User: The target is ribonuclease VapC41 from Planctomycetia: MHLPYVNLWLALIFDTHFHHSSAKEWFDNVAAGTCNFCRMTQQGFFRLVTNPSVLNDETLTLREAWDTWDRMLSDPRIGFVGEPENIESQWRNFTERDSFSNKVWSDAYLAALAKAADMELVTFDRSFAQYEGLNCNILS

The starting antibody Fv, numbered sequentially along each chain: VH: DVQLQESGPGLVKPSQSLSLTCTVTGYSITDAGLLNWIRQFPGNELEWMGYIHSSGSTDYNPSLKSRISITRDTSKNQFFLQLNPVTTEDTATYYCARNPLGGRGFRYWGQGTLVTVSA VL: DIKMTQSPSLMSASPGEKVTMTCSASSSPLFLYWYQQKPRSSPKPWIYLASNLASGVPARFSGSGSGTSYSLTISSMEAEDAATYYCQQRSFFSYTFGAGTKLEIK

Folding the sequences together gives this model.
């Protein structure tokens, strides 16, 4: 069971993306029903694909973002996972430390979701290696 | 304006190698995008053959993977198709095409060059 | 691999007629495009993301559809619209064209 971070979903969708080849190679080997969005990655995906500062001329309208979503979910490999009931304990484990950060909360939440749901987090972002005990696959 | 122009021999013998050049003007081939080869058979069917990404990575149509190579020379702003070996079934008009953005499809096309494979 | 089926393979229309052609996919593609090709010319971008007109395409053209079923419509046929129209899909793994619809002027 896999939980891709938003940057992997963008790399899959946009074939001009720098990491497209890496994302495609990984996704080629994914079994049916094992590659999941959650609400947070869905929301993150929508925010990025409709942001002209991120996608410039590739920017989608709100309607196009929903159309793309529907097309993605029609692939039998892609599913959706809800929030586990015990997520707060995992989220606390990943963030209960003596440091200052206002930017860690969303990434740690996703890591906690992956951990609590016993899923592999898949990303290009090396910062996810900081989460001890997380089953994480960092692509390059 | 972005322009792509195919060049190479119009006649190739079976079992030999087909080599084509796409010369690009108005755009640096190291800028973001995909540089594609697409062919059109005499029956008008279109087939995507493969691309070279701005990063230098390649991807090929599985039906051609054992015979195709796409490369580039960034100093000449050119990219190349090699198909080896060829058969008469490889007779087609060959296009180079650029996809600068993934959501816009094959936006810029060359004029095409006919390659006939015959003894 | 997603198979694209265009219908009809050949059609004709009088000036002013509404024209509709279809493109169906064996499974839902991520993106759907249309190209116009005239004799001795390369294909031209015509519609991208199923419904957006490429630069320079007359407003009488429209695209629609979702899932596995798509269409290209000309609200009022003009002689310059006689051409072959190809749909093309992009999925995670493949780029596949339909066989084309040849549109002739009566």
């Amino acid at each position: 069971m896999h939980l891709p971070y938003v940057n992997l979903w963008l790399a899959l969708i946009f074939d001009t993306h720098f990491h497209h080849s890496s994302a495609k190679e990984w996704f080629d080997n994914v079994a049916a029903g094992t590659c999941n969005f959650c609400r947070m990655t869905q929301q993150g995906f929508f925010r990025l694909v409709t942001n002209p500062s991120v996608l410039n001329d590739e920017t989608l309208t709100l309607r196009e973002a929903w159309d793309t979503w529907d097309r993605m979910l029609s692939d039998p490999r892609i599913g959706f996972v809800g929030e586990p009931e015990n997520i707060e304990s995992q989220w606390r484990n990943f963030t209960e430390r003596d440091s200052f950060s206002n930017k860690v909360w969303s990434d740690a939440y996703l890591a906690a979701l992956a951990k609590a749901a016993d899923m592999e987090l898949v990303t290009f972002d090396r910062s996810f290696a900081q989460y001890e005990g997380l089953n994480c696959n960092i692509l390059s | 304006d972005v322009q792509l122009q195919e060049s190479g021999p119009g006649l190739v013998k079976p079992s030999q190698s087909l080599s084509l050049t796409c010369t690009v003007t108005g755009y640096s081939i190291t800028d973001a995008g995909l540089l594609n080869w697409i062919r059109q058979f005499p029956g008008n069917e279109l087939e995507w053959m493969g691309y070279i990404h701005s990063s230098g990575s390649t991807d090929y149509n599985p039906s051609l993977k054992s015979r195709i190579s796409i490369t580039r020379d960034t100093s000449k702003n050119q990219f190349f198709l090699q198909l080896n070996p060829v058969t008469t079934e490889d007779t087609a008009t060959y296009y180079c095409a650029r996809n600068p953005l993934g959501g816009r499809g094959f936006r810029y096309w060359g004029q095409g060059t006919l390659v006939t494979v015959s003894a | 691999d997603i198979k694209m089926t265009q219908s009809p393979s050949l059609m004709s229309a009088s000036p002013g007629e509404k024209v509709t052609m279809t493109c169906s996919a064996s499974s839902s593609p991520l993106f759907l495009y249309w190209y116009q090709q005239k004799p001795r010319s390369s294909p031209k971008p015509w519609i991208y993301l199923a419904s957006n007109l490429a630069s320079g395409v007359p407003a009488r053209f429209s695209g629609s559809g979702s899932g596995t079923s798509y269409s290209l419509t000309i609200s009022s046929m003009e002689a310059e619209d006689a051409a072959t129209y190809y749909c093309q899909q992009r999925s995670f793994f493949s780029y596949t064209f339909g066989a084309g619809t040849k549109l002739e002027i009566k």

All structures and outcomes here are computed rather than measured.

Would heavy-chain G33N with H53T make a stronger or a weaker candidate?

Reply: Far weaker, by prediction. Heavy-chain His53 hydrogen-bonds to the backbone of target Thr16 and His17 and rests against Phe18, while heavy-chain Gly33 grazes target Thr16. The mutant cannot be placed reliably, so the cause is uncertain. The start remains the working design.

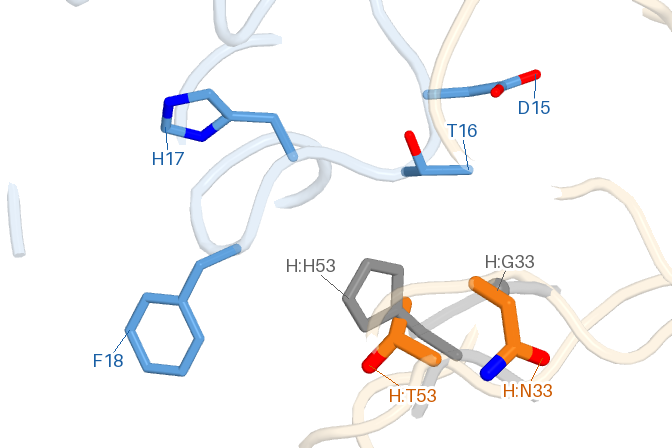
Heavy-chain H53T and G33N near target Thr16, His17 and Phe18, with old side chains gray, new ones orange and target residues blue. Here and below, any dashes link polar atoms that lie close in one sampled model; the text follows the consensus of the predictions, so the two can differ.

User: How does light-chain N52R change binding?

Reply: It boosts predicted binding and is kept. In CDR-L2, asparagine's hydrogen bond to target Glu64 becomes a salt bridge, suggesting that positive charge suits this acidic helix residue.

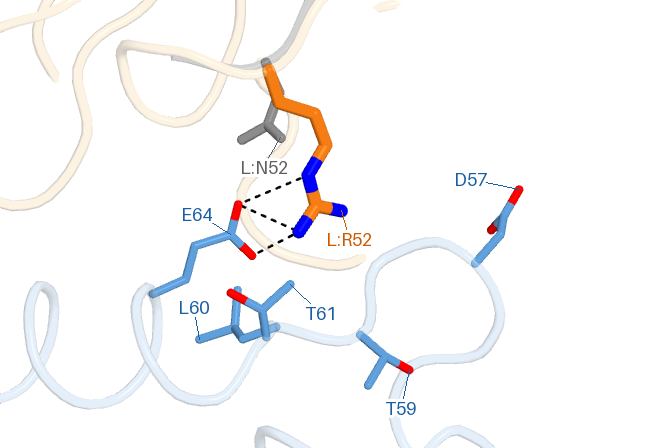
Light-chain N52R near target Thr59 and Glu64.

User: Would heavy-chain G102Y with light-chain S51H lose grip?

Reply: No, the modelled grip tightens, and both carry forward. The tyrosine keeps glycine's backbone bond to target Thr16 and lays its ring against Phe14, Leu55 and Glu58. The histidine hydrogen-bonds to target Glu64, where serine had no lasting contact. Either could explain the gain.

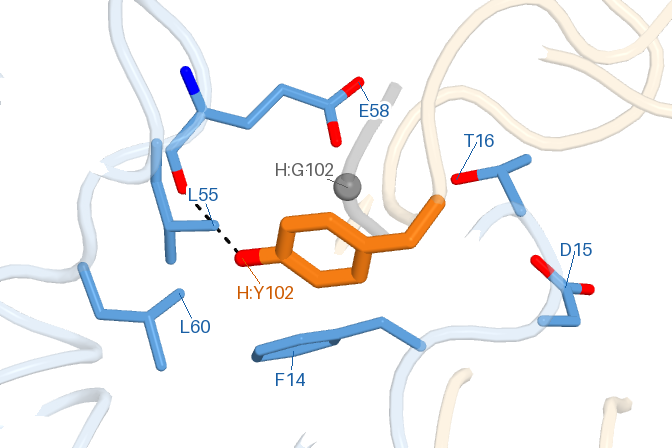
Heavy-chain G102Y near target Phe14, Leu55 and Glu58.

User: Is heavy-chain Y102G with light-chain F31A affinity-enhancing, affinity-reducing or affinity-neutral?

Reply: Affinity-reducing, by prediction. Glycine gives up the ring's packing against target Phe14, Leu55 and Glu58, and alanine loses phenylalanine's contact with target Ile13. Burying less hydrophobic surface is the likely cost.

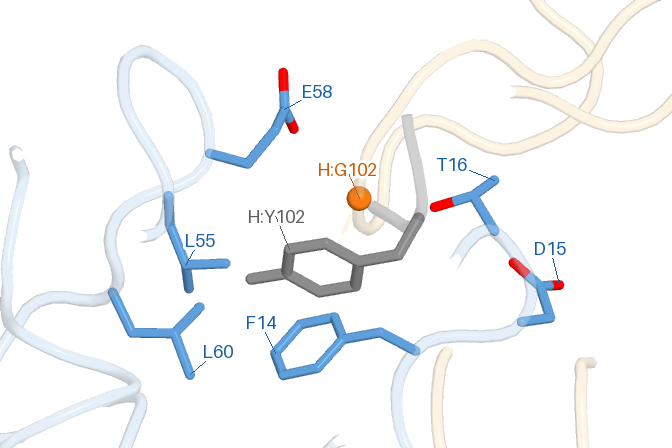
Heavy-chain Y102G near target Phe14, Leu55 and Glu58.

User: Does heavy-chain G103V give the target a stronger partner?

Reply: Yes, a stronger predicted partner, which becomes the working design. Valine retains glycine's backbone bond to target Glu58 and adds packing against Phe14 and Glu58, probably filling unused space. Heavy-chain Asn99 also gains a hydrogen bond to target Asp15.

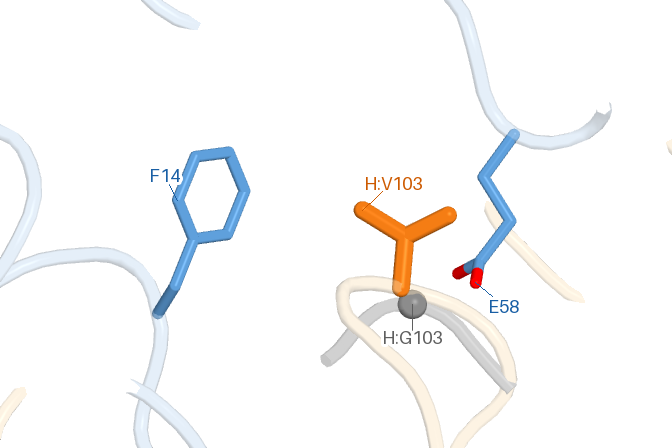
Heavy-chain G103V near target Phe14 and Glu58.

User: How does heavy-chain L101I with Y102G stack up against the working design?

Reply: Behind it in predicted binding. Leucine engaged target Thr16 and Glu58, and tyrosine covered Phe14, Leu55 and Glu58; their replacements only brush the surface. Both mutants lacking this tyrosine fall back, which implicates it without isolating it.

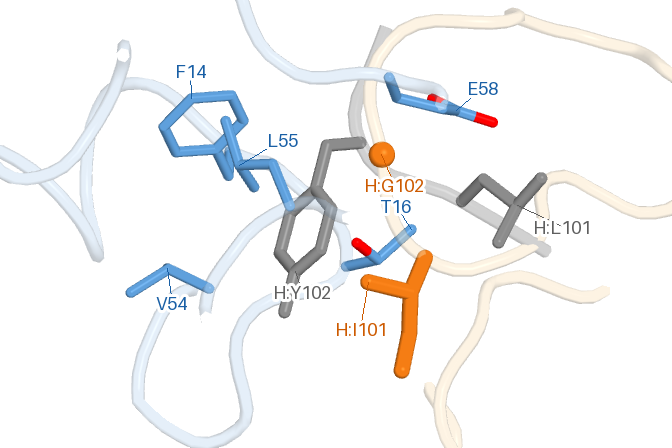
Heavy-chain L101I and Y102G near target Phe14, Thr16 and Glu58.

User: Would light-chain F31Y be a stronger or a weaker candidate?

Reply: Neither; it is predicted to be about equivalent and is not adopted. Packing against target Ile13 gives way to a hydrogen bond to that residue's backbone, apparently an even trade.

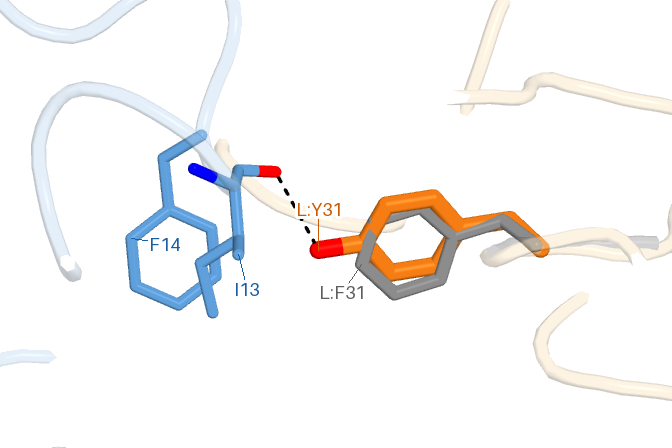
Light-chain F31Y near target Ile13 and Phe14.

User: What does light-chain A50F do to binding?

Reply: It leaves computed binding much as it is, so alanine stays. The ring lies against target Arg71, which alanine hardly reaches, but light-chain His51 stops packing against target Glu64, perhaps offsetting that.

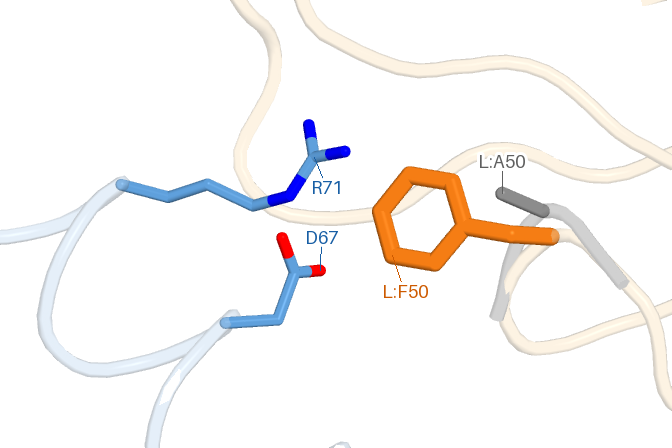
Light-chain A50F near target Asp67 and Arg71.

User: Would heavy-chain G33S with L101K loosen the grip?

Reply: No, the predicted grip stays about the same, and neither is kept. Serine, like glycine, only skims target Thr16. Lysine loses leucine's contacts with target Thr16 and Glu58 and forms no salt bridge despite the nearby acid.

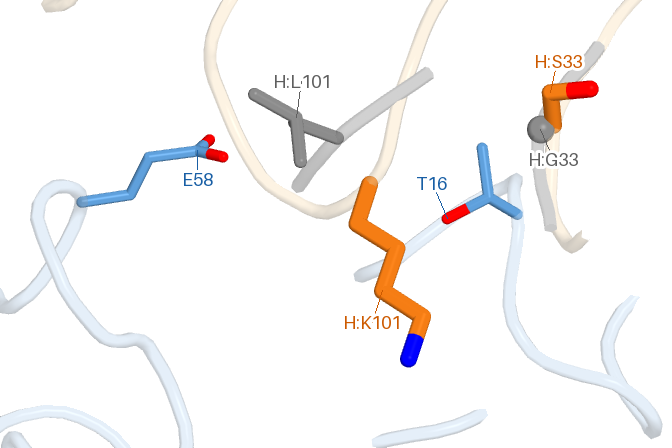
Heavy-chain G33S and L101K near target Thr16 and Glu58.

User: How would you categorise heavy-chain N99D with light-chain F93Y?

Reply: Affinity-reducing in the model. Aspartate replaces a hydrogen bond to target Asp15 with a negative charge beside it, so repulsion is plausible. The light-chain ring also shifts from target Lys24 and Phe27 to Arg77, and this mutant cannot separate the effects.

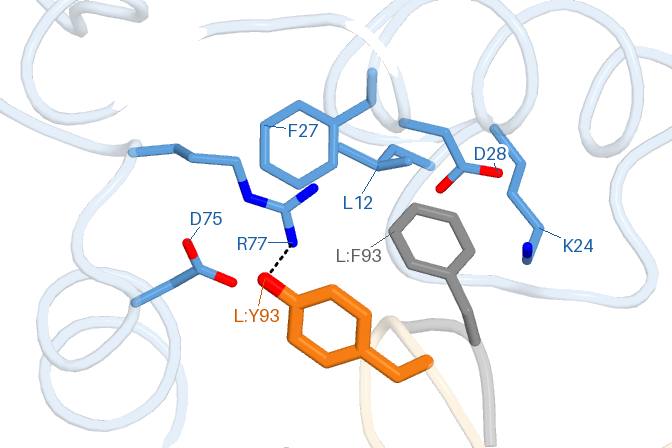
Light-chain F93Y near target Lys24, Phe27 and Arg77.

User: Does heavy-chain G33A with L101G make a stronger partner?

Reply: No, a roughly equivalent one by prediction, so the working design stands. Alanine remains at the fringe of target Thr16. The new glycine loses leucine's packing against target Glu58 but keeps the backbone bond to Thr16, suggesting that the leucine side chain is dispensable.

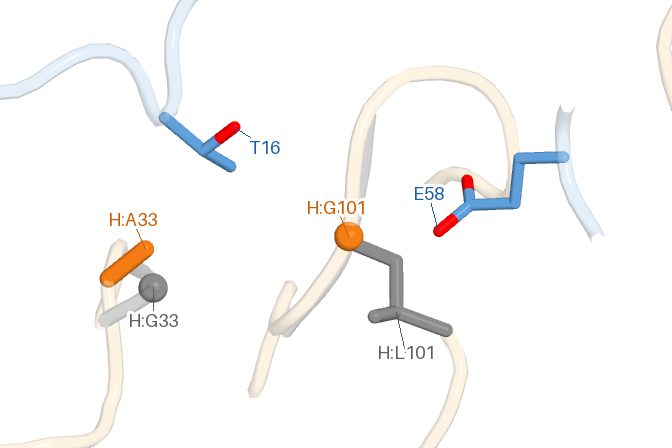
Heavy-chain G33A and L101G near target Thr16 and Glu58.

User: How does heavy-chain S55N with light-chain F93Y compare with the working design?

Reply: Roughly level in modelled binding, and neither is retained. Asparagine keeps serine's contact with target Phe18 and adds a bond to its backbone. Tyrosine again moves to target Arg77, while heavy-chain Asp59 loses its salt bridge to target Lys24. Tolerance of F93Y here points toward heavy-chain N99D as the earlier problem.

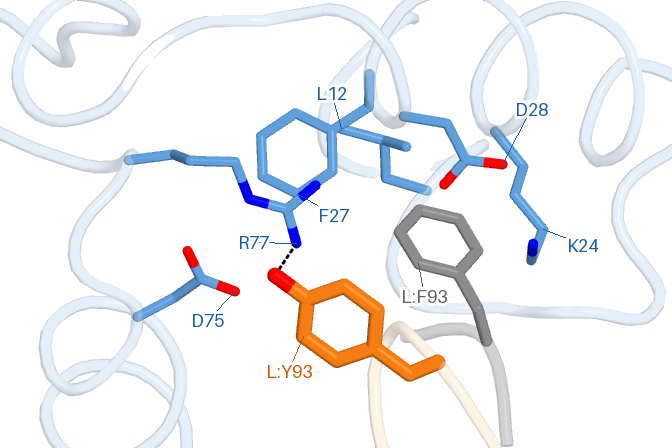
Light-chain F93Y near target Lys24, Phe27 and Arg77.

User: Is heavy-chain R104K with light-chain H51P a stronger or a weaker candidate?

Reply: Weaker, the prediction says. Lysine preserves arginine's salt bridge to target Asp57 and its contact with Glu58. Proline gives up histidine's hydrogen bond and packing with target Glu64 and restricts the backbone, making it the likelier cause.

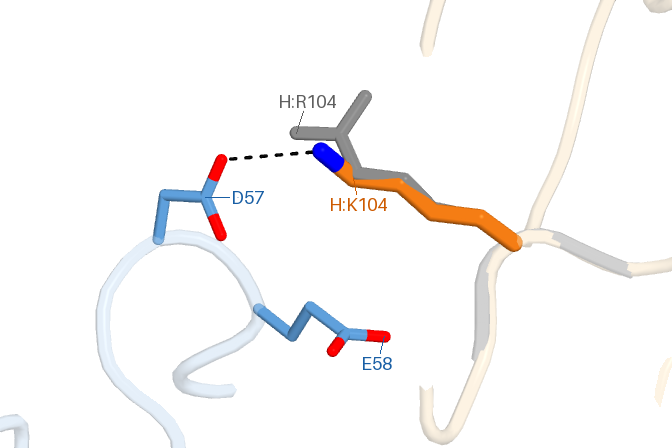
Heavy-chain R104K near target Asp57 and Glu58.

User: How does light-chain R90V affect binding?

Reply: It erodes predicted binding severely. This CDR-L3 arginine forms a salt bridge with target Asp15 and hydrogen-bonds to the backbone of Leu12 and Ile13. Short, nonpolar valine does neither, and light-chain Phe31 also loses contact with target Ile13.

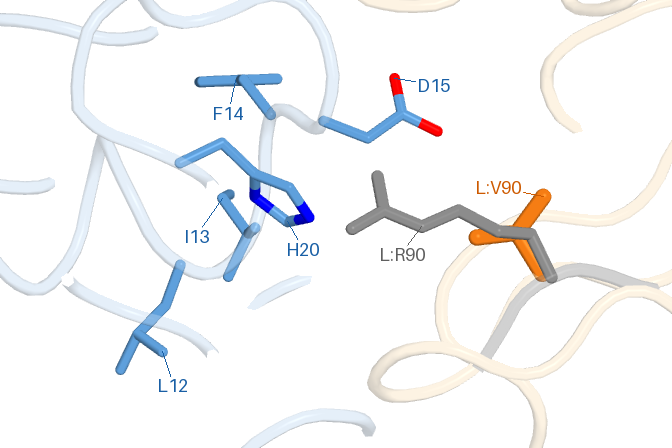
Light-chain R90V near target Leu12, Ile13 and Asp15.

User: Would heavy-chain L101G with light-chain F93S lose grip?

Reply: No, the grip is expected to tighten, and both join the working design. Glycine keeps the backbone bond to target Thr16 but sheds packing against Glu58; serine sheds phenylalanine's packing against target Lys24 and Phe27. Heavy-chain Tyr102 and Arg104 gain hydrogen bonds to target Val54 and Glu58, respectively. Those also appeared with heavy-chain G33A and L101G without benefit, so the contacts do not explain the gain.

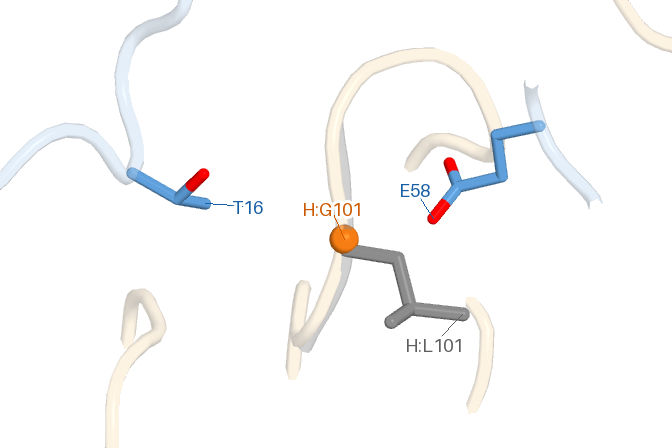
Heavy-chain L101G near target Thr16 and Glu58.

User: Which affinity category fits light-chain Y95R?

Reply: Affinity-neutral, as computed, so tyrosine stays. Its hydrogen bond to target Asp15 becomes a salt bridge, which may add little because light-chain Arg90 already pairs with that charge.

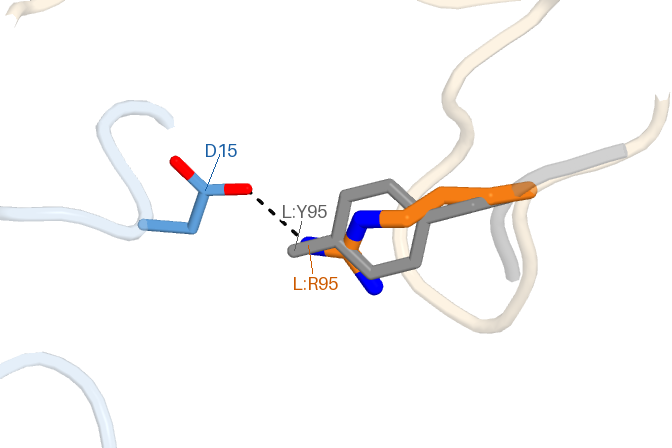
Light-chain Y95R near target Asp15.

User: Does heavy-chain R104F with light-chain R52N give a stronger partner?

Reply: No, a weaker one by prediction. Phenylalanine lies against target Asp57 without arginine's salt bridge. Asparagine reduces the salt bridge with target Glu64 to a hydrogen bond and loses a bond to Thr59's backbone. Removing positive charge from beside this acidic surface probably accounts for the drop.

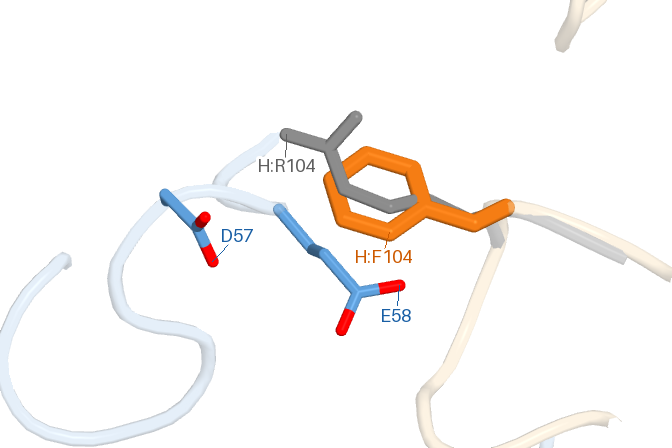
Heavy-chain R104F near target Asp57 and Glu58.

User: Which design is best overall?

Reply: The one carrying heavy-chain L101G, G102Y and G103V with light-chain S51H, N52R and F93S. It is predicted to bind far better than the start, with a confidently modelled interface: VH: DVQLQESGPGLVKPSQSLSLTCTVTGYSITDAGLLNWIRQFPGNELEWMGYIHSSGSTDYNPSLKSRISITRDTSKNQFFLQLNPVTTEDTATYYCARNPGYVRGFRYWGQGTLVTVSA VL: DIKMTQSPSLMSASPGEKVTMTCSASSSPLFLYWYQQKPRSSPKPWIYLAHRLASGVPARFSGSGSGTSYSLTISSMEAEDAATYYCQQRSFSSYTFGAGTKLEIK

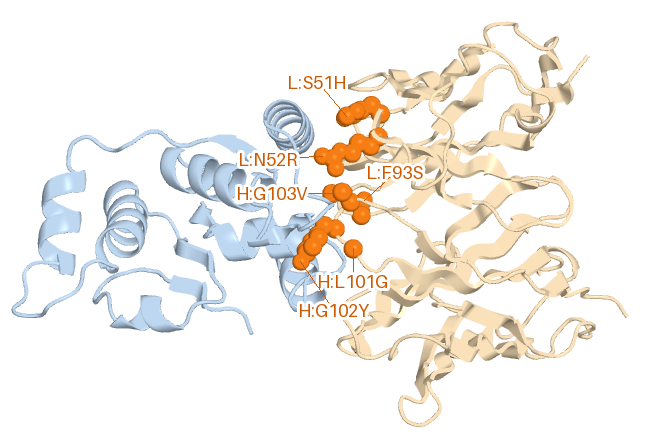
The final complex, with the target pale blue, the binder pale orange and side chains that differ from the start as orange spheres.

User: What does this target want from a binder?

Reply: The predictions favor positive charge facing its acids, most clearly light-chain Arg90 at target Asp15 and light-chain Arg52 at target Glu64. Paired substitutions also suggest a basic residue at heavy-chain 104 for target Asp57, and a hydrogen-bonding one at light-chain 51 for target Glu64.

Around target Phe14 and Glu58, they favor hydrophobic bulk: valine at heavy-chain 103 and probably tyrosine at 102. Heavy-chain 101 and light-chain 93 can be small.

They disfavor losing light-chain Arg90 and, less certainly, placing an acid beside target Asp15, putting proline at light-chain 51, or replacing heavy-chain His53 together with Gly33. An extra contact alone does not assure better predicted binding.